The target was a helix-turn-helix domain protein from Planctomycetia: MQNQARSNVLLVNAREAATMLAVSPRKLWAMTFEETPSLPYVRCGRLVRYSPNDLRRWIDVQRKGGDNDE

The starting binder was a nanobody of 120 residues: QVQLQESGGGLVQAGGSLRLSCAASGSTFGLILMGWYRQAPGKQRELLASIFSAGPFVYADSVKDRFTISRDNAKNTVYLQINSLKPEDTAVYYCNSVHRISSSTIKDYWGQGTQVTVSS

A model of the two together, with the target as the first chain:
């Protein structure tokens, strides 16, 4: 029985972040730079990275303003 | 539509352990993450741990050294191993899944909750 937990990475790249959020890479870029509230990111030189912890917190903010089904 | 079925709660002595399970049935379309929360009487619901559909996991600082989240993708089941239990861990534990429904819409699904009671 393979119960292999992934290591708790500090940052992921944009492609990984898009997959984690179930959006296209193009949509992820729009969420980061074109939309409000902006998706939080970390700049590493010319590179854009994402913290899974920050993505989780961002999702929680969206939940409070989202669908209010019982 | 997604339905979540929790199991594994119960009464346990302090210092003990439980393994909570959450089986998801229905569509996994748009799944972003699954996670575990708890709510003690008179307190706000508290995030404990999350696991993203694509791998990484996040823990609340208060539990990161005692709780472990894991997943069995073949069964669409997420587990929470809760060790070294204390009376203050007494609460209803809820499973949650978060899905992207559209480019701007996220929808939560919640289980009914499973009671964990830790006796001193």
């Amino acid at each position: 029985m393979q119960n292999q937990a992934r290591s708790n990475v500090l940052l992921v790249n944009a492609r990984e972040a898009a997959t984690m959020l179930a959006v296209s890479p193009r949509k992820l870029w729009a969420m980061t730079f074109e939309e409000t509230p902006s998706l939080p990111y970390v700049r590493c030189g010319r590179l854009v990275r994402y913290s899974p912890n920050d993505l989780r917190r961002w999702i929680d903010v969206q939940r409070k303003g989202g669908d209010n089904d019982e | 539509q997604v339905q979540l079925q929790e199991s594994g709660g119960g009464l346990v002595q302090a210092g003990g352990s439980l393994r909570l399970s959450c089986a998801a049935s229905g569509s996994t379309f748009g799944l972003i993450l699954m996670g575990w929360y708890r709510q003690a009487p008179g307190k706000q619901r508290e995030l404990l741990a999350s696991i993203f559909s694509a791998g990484p996991f996040v823990y609340a600082d208060s539990v990161k050294d005692r709780f472990t989240i894991s997943r069995d993708n073949a069964k669409n089941t997420v587990y929470l191993q809760i060790n070294s239990l204390k009376p203050e861990d007494t609460a209803v534990y809820y499973c949650n899944s978060v899905h992207r429904i559209s480019s701007s819409t996220i929808k939560d699904y919640w289980g009914q909750g499973t009671q964990v009671t830790v006796s001193s």

All structures and binding outcomes here were computed by a model, not measured. Numbering is sequential along each chain, not an antibody scheme.

The site centred on target Arg56, which hydrogen-bonded to binder Tyr37 and Ser50 and lay against binder Leu33, Leu47 and Phe52. The nanobody's CDR2 loop covered target Met20, Pro52 and Leu55 and reached the target's N-terminal segment. In CDR3, Arg100 hydrogen-bonded to the backbone of target Leu21, and Asp108 formed a salt bridge with target Arg63. Each variant was made from the current lead, initially this nanobody, and compared with it.

T105R was expected to improve binding. Binder Thr105, in CDR3, had no lasting contact, whereas the longer, positively charged arginine reached target Asp69 and formed a salt bridge. That pairing plausibly helped, although the pose also shifted, bringing binder Leu33 against target Ile59 and taking binder Phe52 off target Pro52. This variant became the current lead.

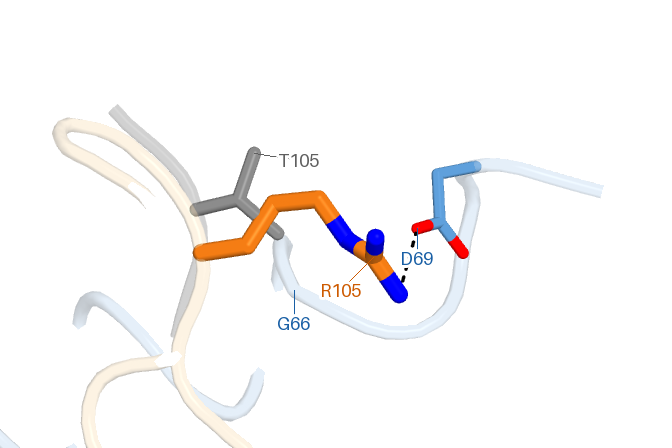
T105R beside target Gly66 and Asp69, with the old side chain in gray, the new one in orange and target residues in blue. The close-ups each come from a single predicted structure, whose polar contacts are dashed; only those that persist from model to model count as bonds in the text.

For binding to the target, the combination of S103D, K107R and D108T was predicted to be strongly detrimental. Binder Ser103 had only grazed target Lys27, Lys107 had no regular partner, and Asp108 had paired with target Arg63. Threonine could not keep that salt bridge, but with no reliable pose for the variant, the cause stayed open. The variant was dropped.

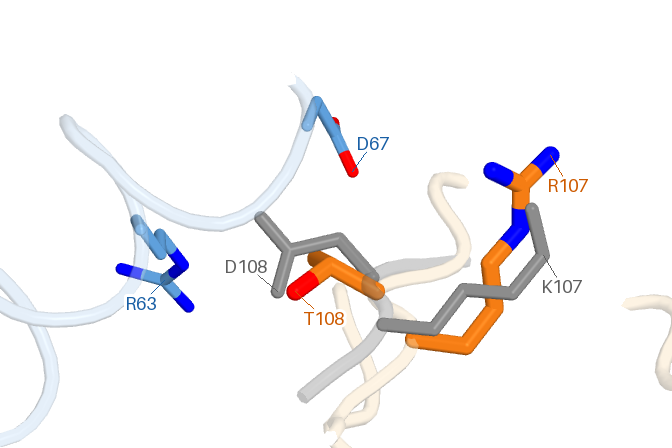
D108T and K107R, laid onto the current lead's pose, near target Arg63 and Asp67.

The modelled interaction of the G30N, L33V, F52A and R100Q variant lost much of its strength against the current lead. The complex could not be placed with confidence. Binder Phe52 had rested against target Met20, Leu55, Arg56 and Ile59, and binder Arg100 had bonded to the backbone of target Leu21 and Ala22. Shortening both may have removed two anchors, though the other substitutions could also have contributed.

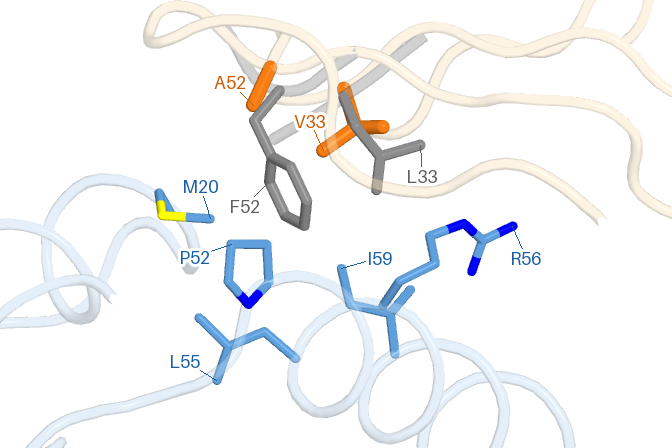
F52A and L33V, laid onto the current lead's pose, among target Met20, Pro52, Leu55, Arg56 and Ile59.

For the F29A, S103D and K107R variant, the interface was predicted to bind far better. Binder Asp103 settled against target Lys27, a sensible neighbour for an acid, while Ala29 and Arg107 made no stable contact. Elsewhere, binder Phe57, Tyr59 and Lys64 gained contacts with target Arg6. No substitution could be credited alone, especially as two had already appeared in a losing combination. All three were carried forward.

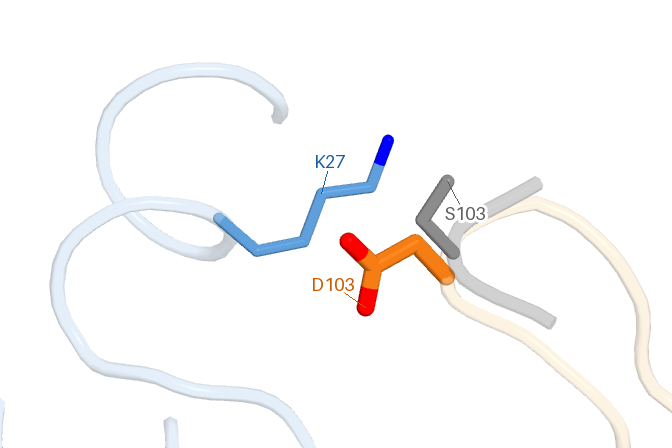
S103D next to target Lys27.

The short version for L33V, F52E, Y59W and D108T: much worse predicted binding. No dependable pose emerged. F52E put a charge where a ring had met the hydrophobic target residues Met20 and Leu55, probably a poor match. However, the variant also altered the binder's partners for target Arg6 and Arg63, so the loss could have had several sources.

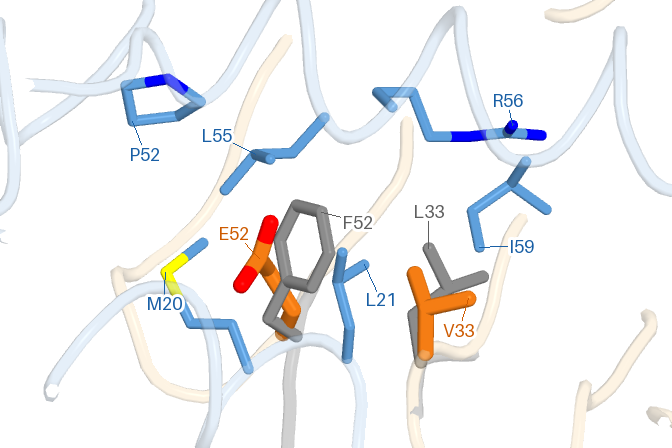
F52E and L33V, laid onto the current lead's pose, with target Met20, Leu55, Arg56 and Ile59.

S50M, F57K, Y59K and R100Y together were expected to weaken binding greatly. The model found no convincing arrangement, leaving only the old contacts as clues. Methionine lacked the hydroxyl that binder Ser50 had offered target Arg56, two lysines replaced rings lying against the positively charged target Arg6, and the binder lost its arginine beside target Leu21.

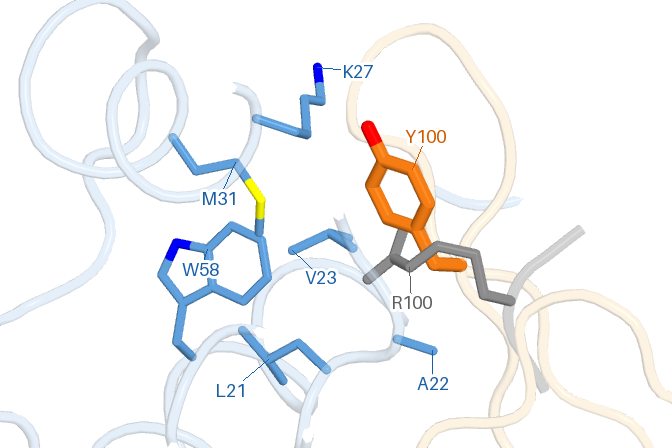
R100Y with target Leu21, Ala22, Val23, Lys27, Met31 and Trp58.

For binding to the target, R100G alone was computed to be highly detrimental. Binder Arg100 had hydrogen-bonded to the backbone of target Leu21 and lain along target Ala22 and Val23. Glycine, having no side chain, kept none of this, and new packing by binder Ile32 and Leu33 did not compensate. As a single substitution, this was direct evidence that the position mattered.

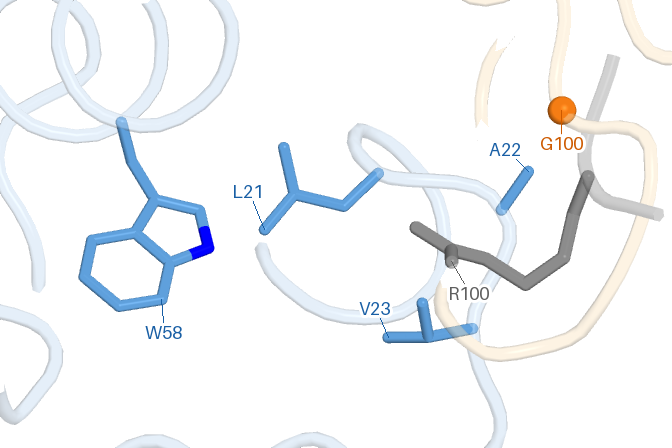
R100G beside target Leu21, Ala22, Val23 and Trp58.

The predicted interaction of the S53A, Y59T, S104D and D108T variant gained strength over the current lead. Binder Thr59 traded tyrosine's packing against target Arg6 for a hydrogen bond between the two backbones. Binder Asp104 formed a salt bridge with target Lys27, despite sitting near the negative target Glu35, and binder Ala53 had no steady partner.

Target Arg63 lost its salt bridge to binder position 108 and now lay near the like charge of binder Arg105, but gained a main-chain hydrogen bond with binder Ile106. The new bonds apparently outweighed the costs, and all four substitutions were kept.

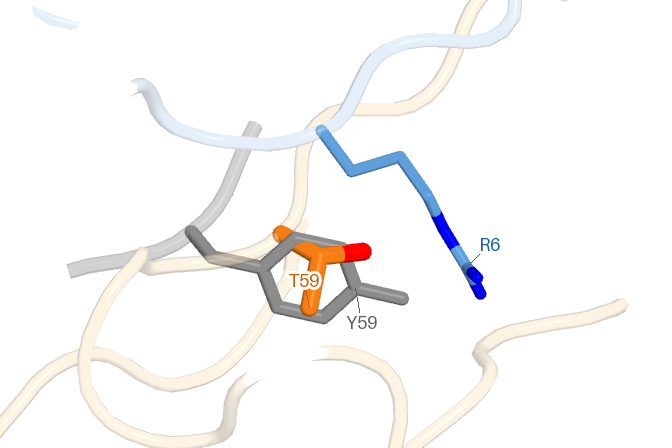
Y59T next to target Arg6.

For the R100Y variant, the modelled interface bound far worse. Tyrosine still lay against target Ala22 and Val23 and bonded to the backbone of target Leu21, but missed the bond to Ala22 that arginine made in the current lead. Binder Asp103 and Asp104 also lost hold of target Lys27, suggesting that Arg100 helped position the neighbouring stretch of CDR3.

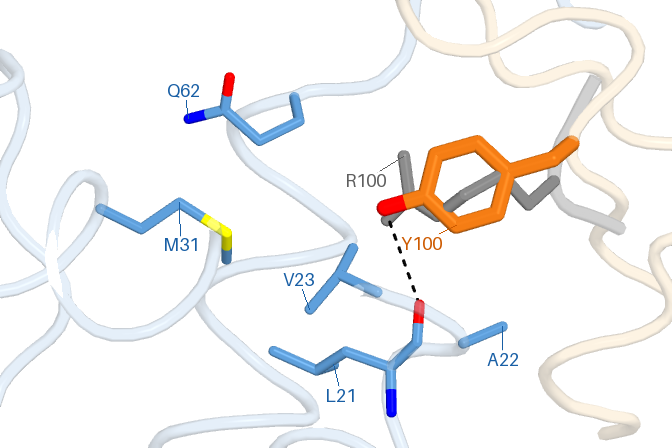
R100Y among target Leu21, Ala22, Val23, Met31 and Gln62.

The short version for S50D, F57Y, R100G and R107S: binding was expected to be much worse. Binder Asp50 formed a salt bridge with target Arg56, and binder Tyr57 preserved the contacts with target Ser7 and Asn8. Yet the pose moved, and glycine again erased the contacts of position 100. Since R100G had been damaging alone, it was the likeliest cause, and an attractive new charge pair did not rescue it.

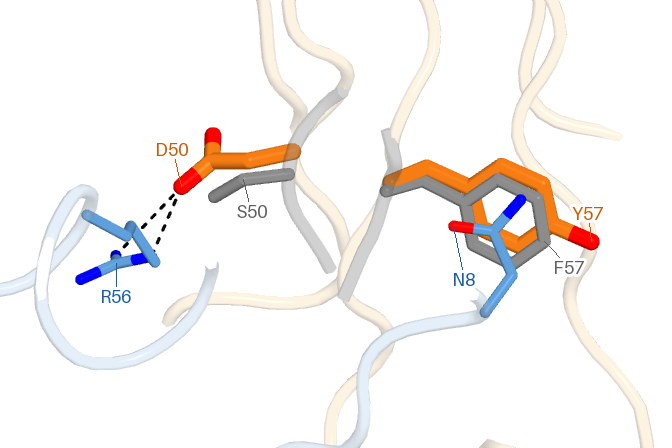
F57Y and S50D with target Asn8 and Arg56.

F57L, T59Y, R105I and I106L together were expected to weaken binding. In a shifted pose, binder positions 57 and 59 lost their backbone bonds to target Arg6, Ser7 and Asn8, and position 105 left target Arg63. Binder Leu106 touched target Ile59, giving up isoleucine's main-chain bonds to target Arg63 and Gly65. Even swaps among mostly hydrophobic side chains could thus accompany a loss of backbone pairing, which may have explained the decline.

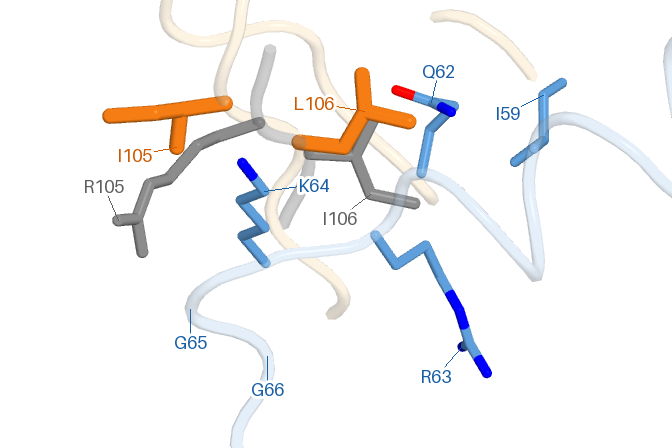
I106L and R105I near target Ile59 and the stretch from Gln62 to Gly66.

For binding to the target, P56I with R100K and D104E was predicted to be very detrimental. Binder Ile56 kept proline's contacts and added target Pro52. Binder Lys100, however, held only target Ala22, while Glu104 lost the salt bridge to target Lys27 and binder Asp103 also left that lysine. Both CDR3 substitutions conserved charge, so side-chain length and shape seemed to matter as well.

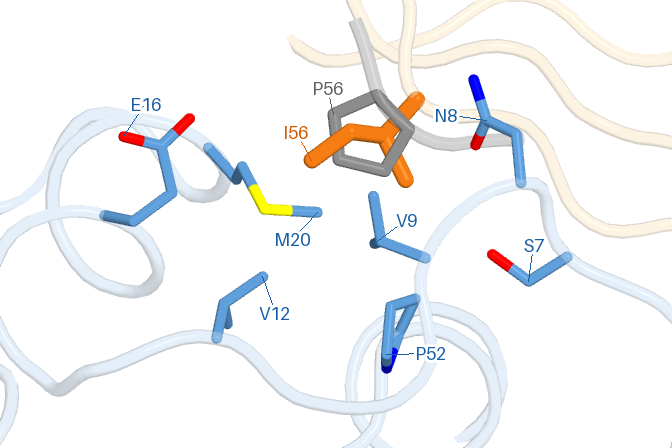
P56I with target residues including Val9, Met20 and Pro52.

The computed interaction of the F57T variant kept roughly the strength of the current lead. Binder Phe57 had lain against target Asn8 and bonded through its backbone to target Ser7 and Asn8, whereas threonine made no persistent contact. The contacts did not explain why this cost so little. The current lead retained phenylalanine.

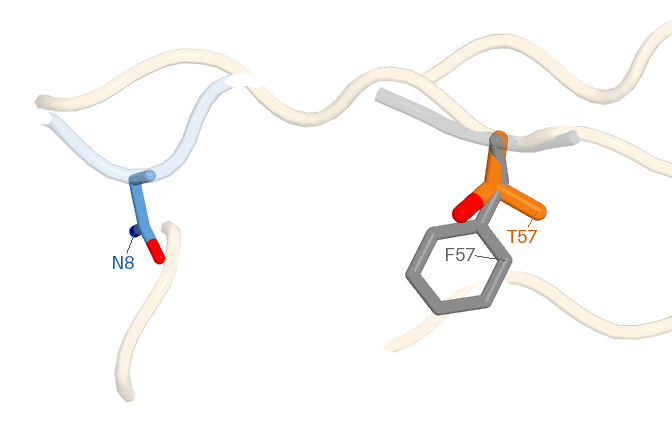
F57T next to target Asn8.

For the V58A, R100I and R107Y variant, the interface was predicted to bind much worse. Binder Ala58 touched target Ser7 instead of Pro52, Asn53 and Arg56. Binder Ile100 leaned on target Leu21, but its side chain could donate no hydrogen bond. The pose changed, and binder Tyr37 and Ser50 both lost their bonds to target Arg56, so the disturbance reached the centre of the site.

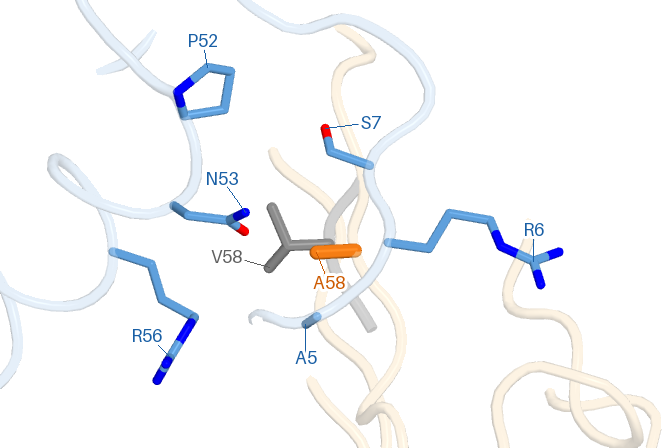
V58A with target Ala5, Arg6, Ser7, Pro52, Asn53 and Arg56.

The short version for I32L, R100N and D103E: far worse binding in the model. In an altered pose, binder Leu32 exchanged target Ile59 for Ala22, binder Asn100 kept only a bond to the backbone of target Ala22, and binder Glu103 came away from target Lys27. Asparagine was probably too short to stand in for arginine. A new salt bridge from binder Arg105 to target Asp67 did not make up the difference.

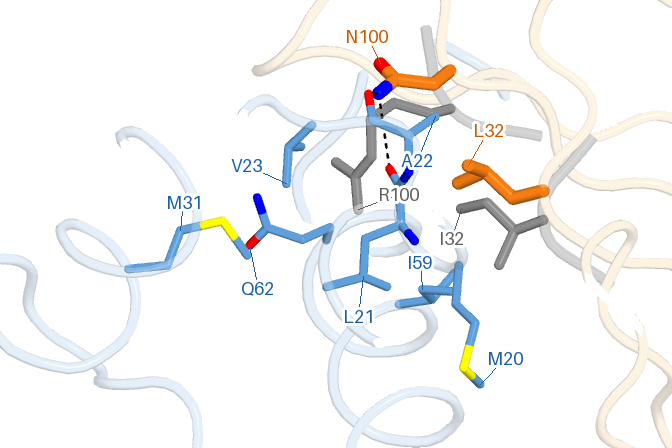
R100N and I32L among target residues including Leu21, Ala22, Val23 and Ile59.

S50R, F52S and I106Y together were expected to weaken binding sharply. Without a trustworthy pose, any reason was tentative. Binder Arg50 would have faced the like charge of target Arg56, Ser52 lacked the ring that had covered target Met20 and Leu55, and Tyr106 added bulk where isoleucine had fitted against target Gln62 and Lys64.

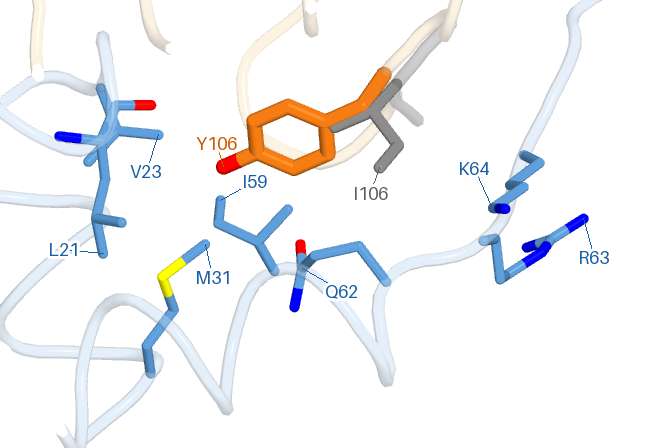
I106Y, laid onto the current lead's pose, near target Ile59, Gln62, Arg63 and Lys64.

For binding to the target, S50F with T59V and I101T was computed to be strongly detrimental. Binder Phe50 pressed against target Arg56 without serine's hydrogen bond, and binder Phe52 lost target Leu55 and Arg56, as though the added ring had crowded it out. Binder Val59 preserved the main-chain bond with target Arg6, while position 101 lost its contact with target Gly65.

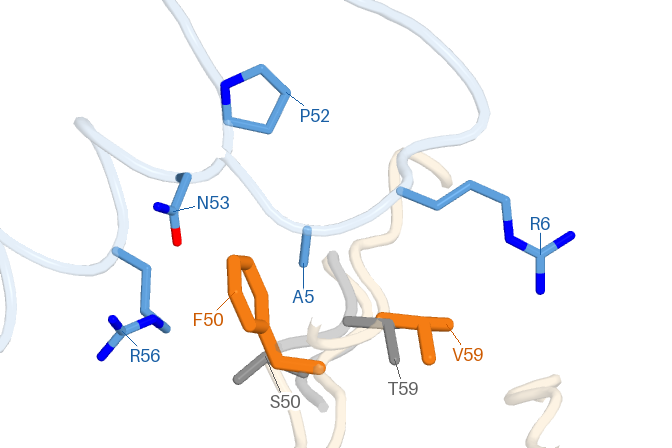
S50F and T59V with target Ala5, Arg6, Pro52, Asn53 and Arg56.

The predicted interaction of the S50Q, A54Y, V98I and R105E variant lost a great deal of strength against the current lead. Its placement on the target was uncertain. Binder Ser50, Ala54 and Val98 had met target Arg56, Met20 and Ile59 respectively, and enlarging all three may have overfilled the interface. Any benefit from an acid near target Arg63 could not be separated out.

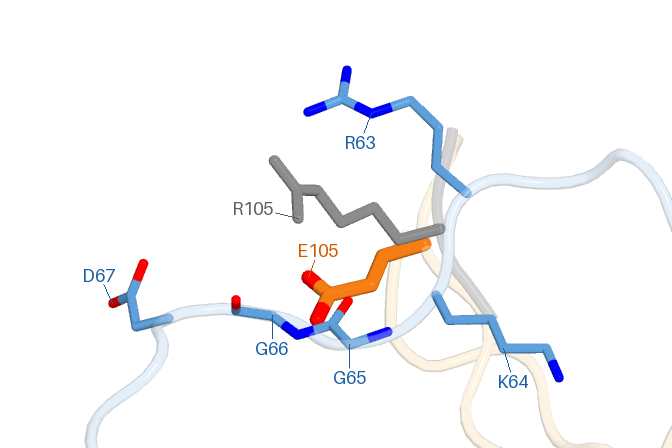
R105E, laid onto the current lead's pose, beside target Arg63 through Asp67.

For the G30A, S50Y, F57Y and T59Y variant, the modelled interface bound far worse. Binder Tyr50 hydrogen-bonded to target Asn53 instead of Arg56, and binder Val58 lost target Pro52 and Asn53. Binder Tyr57 and Tyr59 lacked the earlier backbone bonds to the target's N-terminal segment, while position 30 remained marginal. Bulk at position 50 was again a plausible, though untested, cause.

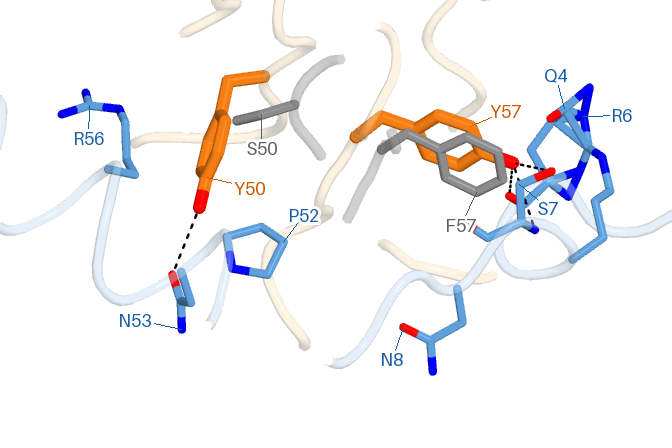
F57Y and S50Y with target residues including Ser7, Asn8, Asn53 and Arg56.

The best design overall carried F29A, S53A, Y59T, S103D, S104D, T105R, K107R and D108T. It had a confidently modelled interface and was predicted to bind far better than the starting nanobody.

Its sequence was: QVQLQESGGGLVQAGGSLRLSCAASGSTAGLILMGWYRQAPGKQRELLASIFAAGPFVTADSVKDRFTISRDNAKNTVYLQINSLKPEDTAVYYCNSVHRISDDRIRTYWGQGTQVTVSS

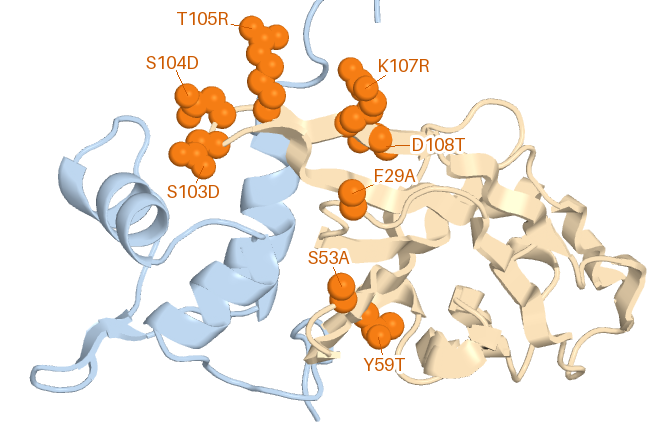
The whole final complex, with the target in pale blue, the binder in pale orange and side chains that differ from the start as orange spheres.

The predictions most clearly favored arginine at binder position 100, long enough to lie along target Ala22 and Val23 while bonding to the backbone of target Leu21 and Ala22. Every variant that replaced it fared far worse, including glycine and tyrosine tried alone. Around target Arg56, they favored a small hydrogen-bonding serine at binder position 50, supported by binder Tyr37, and a hydrophobic ring at position 52 to cover target Met20 and Leu55. Those two positions were only changed alongside others, so their roles remained inferences.

At the edges, the favored design placed aspartates at binder positions 103 and 104 beside target Lys27, and paired the backbones of binder Thr59 and Ile106 with the target's loops. Binder position 57 tolerated threonine, and the early salt bridges from positions 105 and 108 were absent from the best complex. The changes to avoid, on these predictions, were replacing binder Arg100, enlarging Ser50, removing the ring of Phe52 and, less certainly, lengthening either aspartate to glutamate.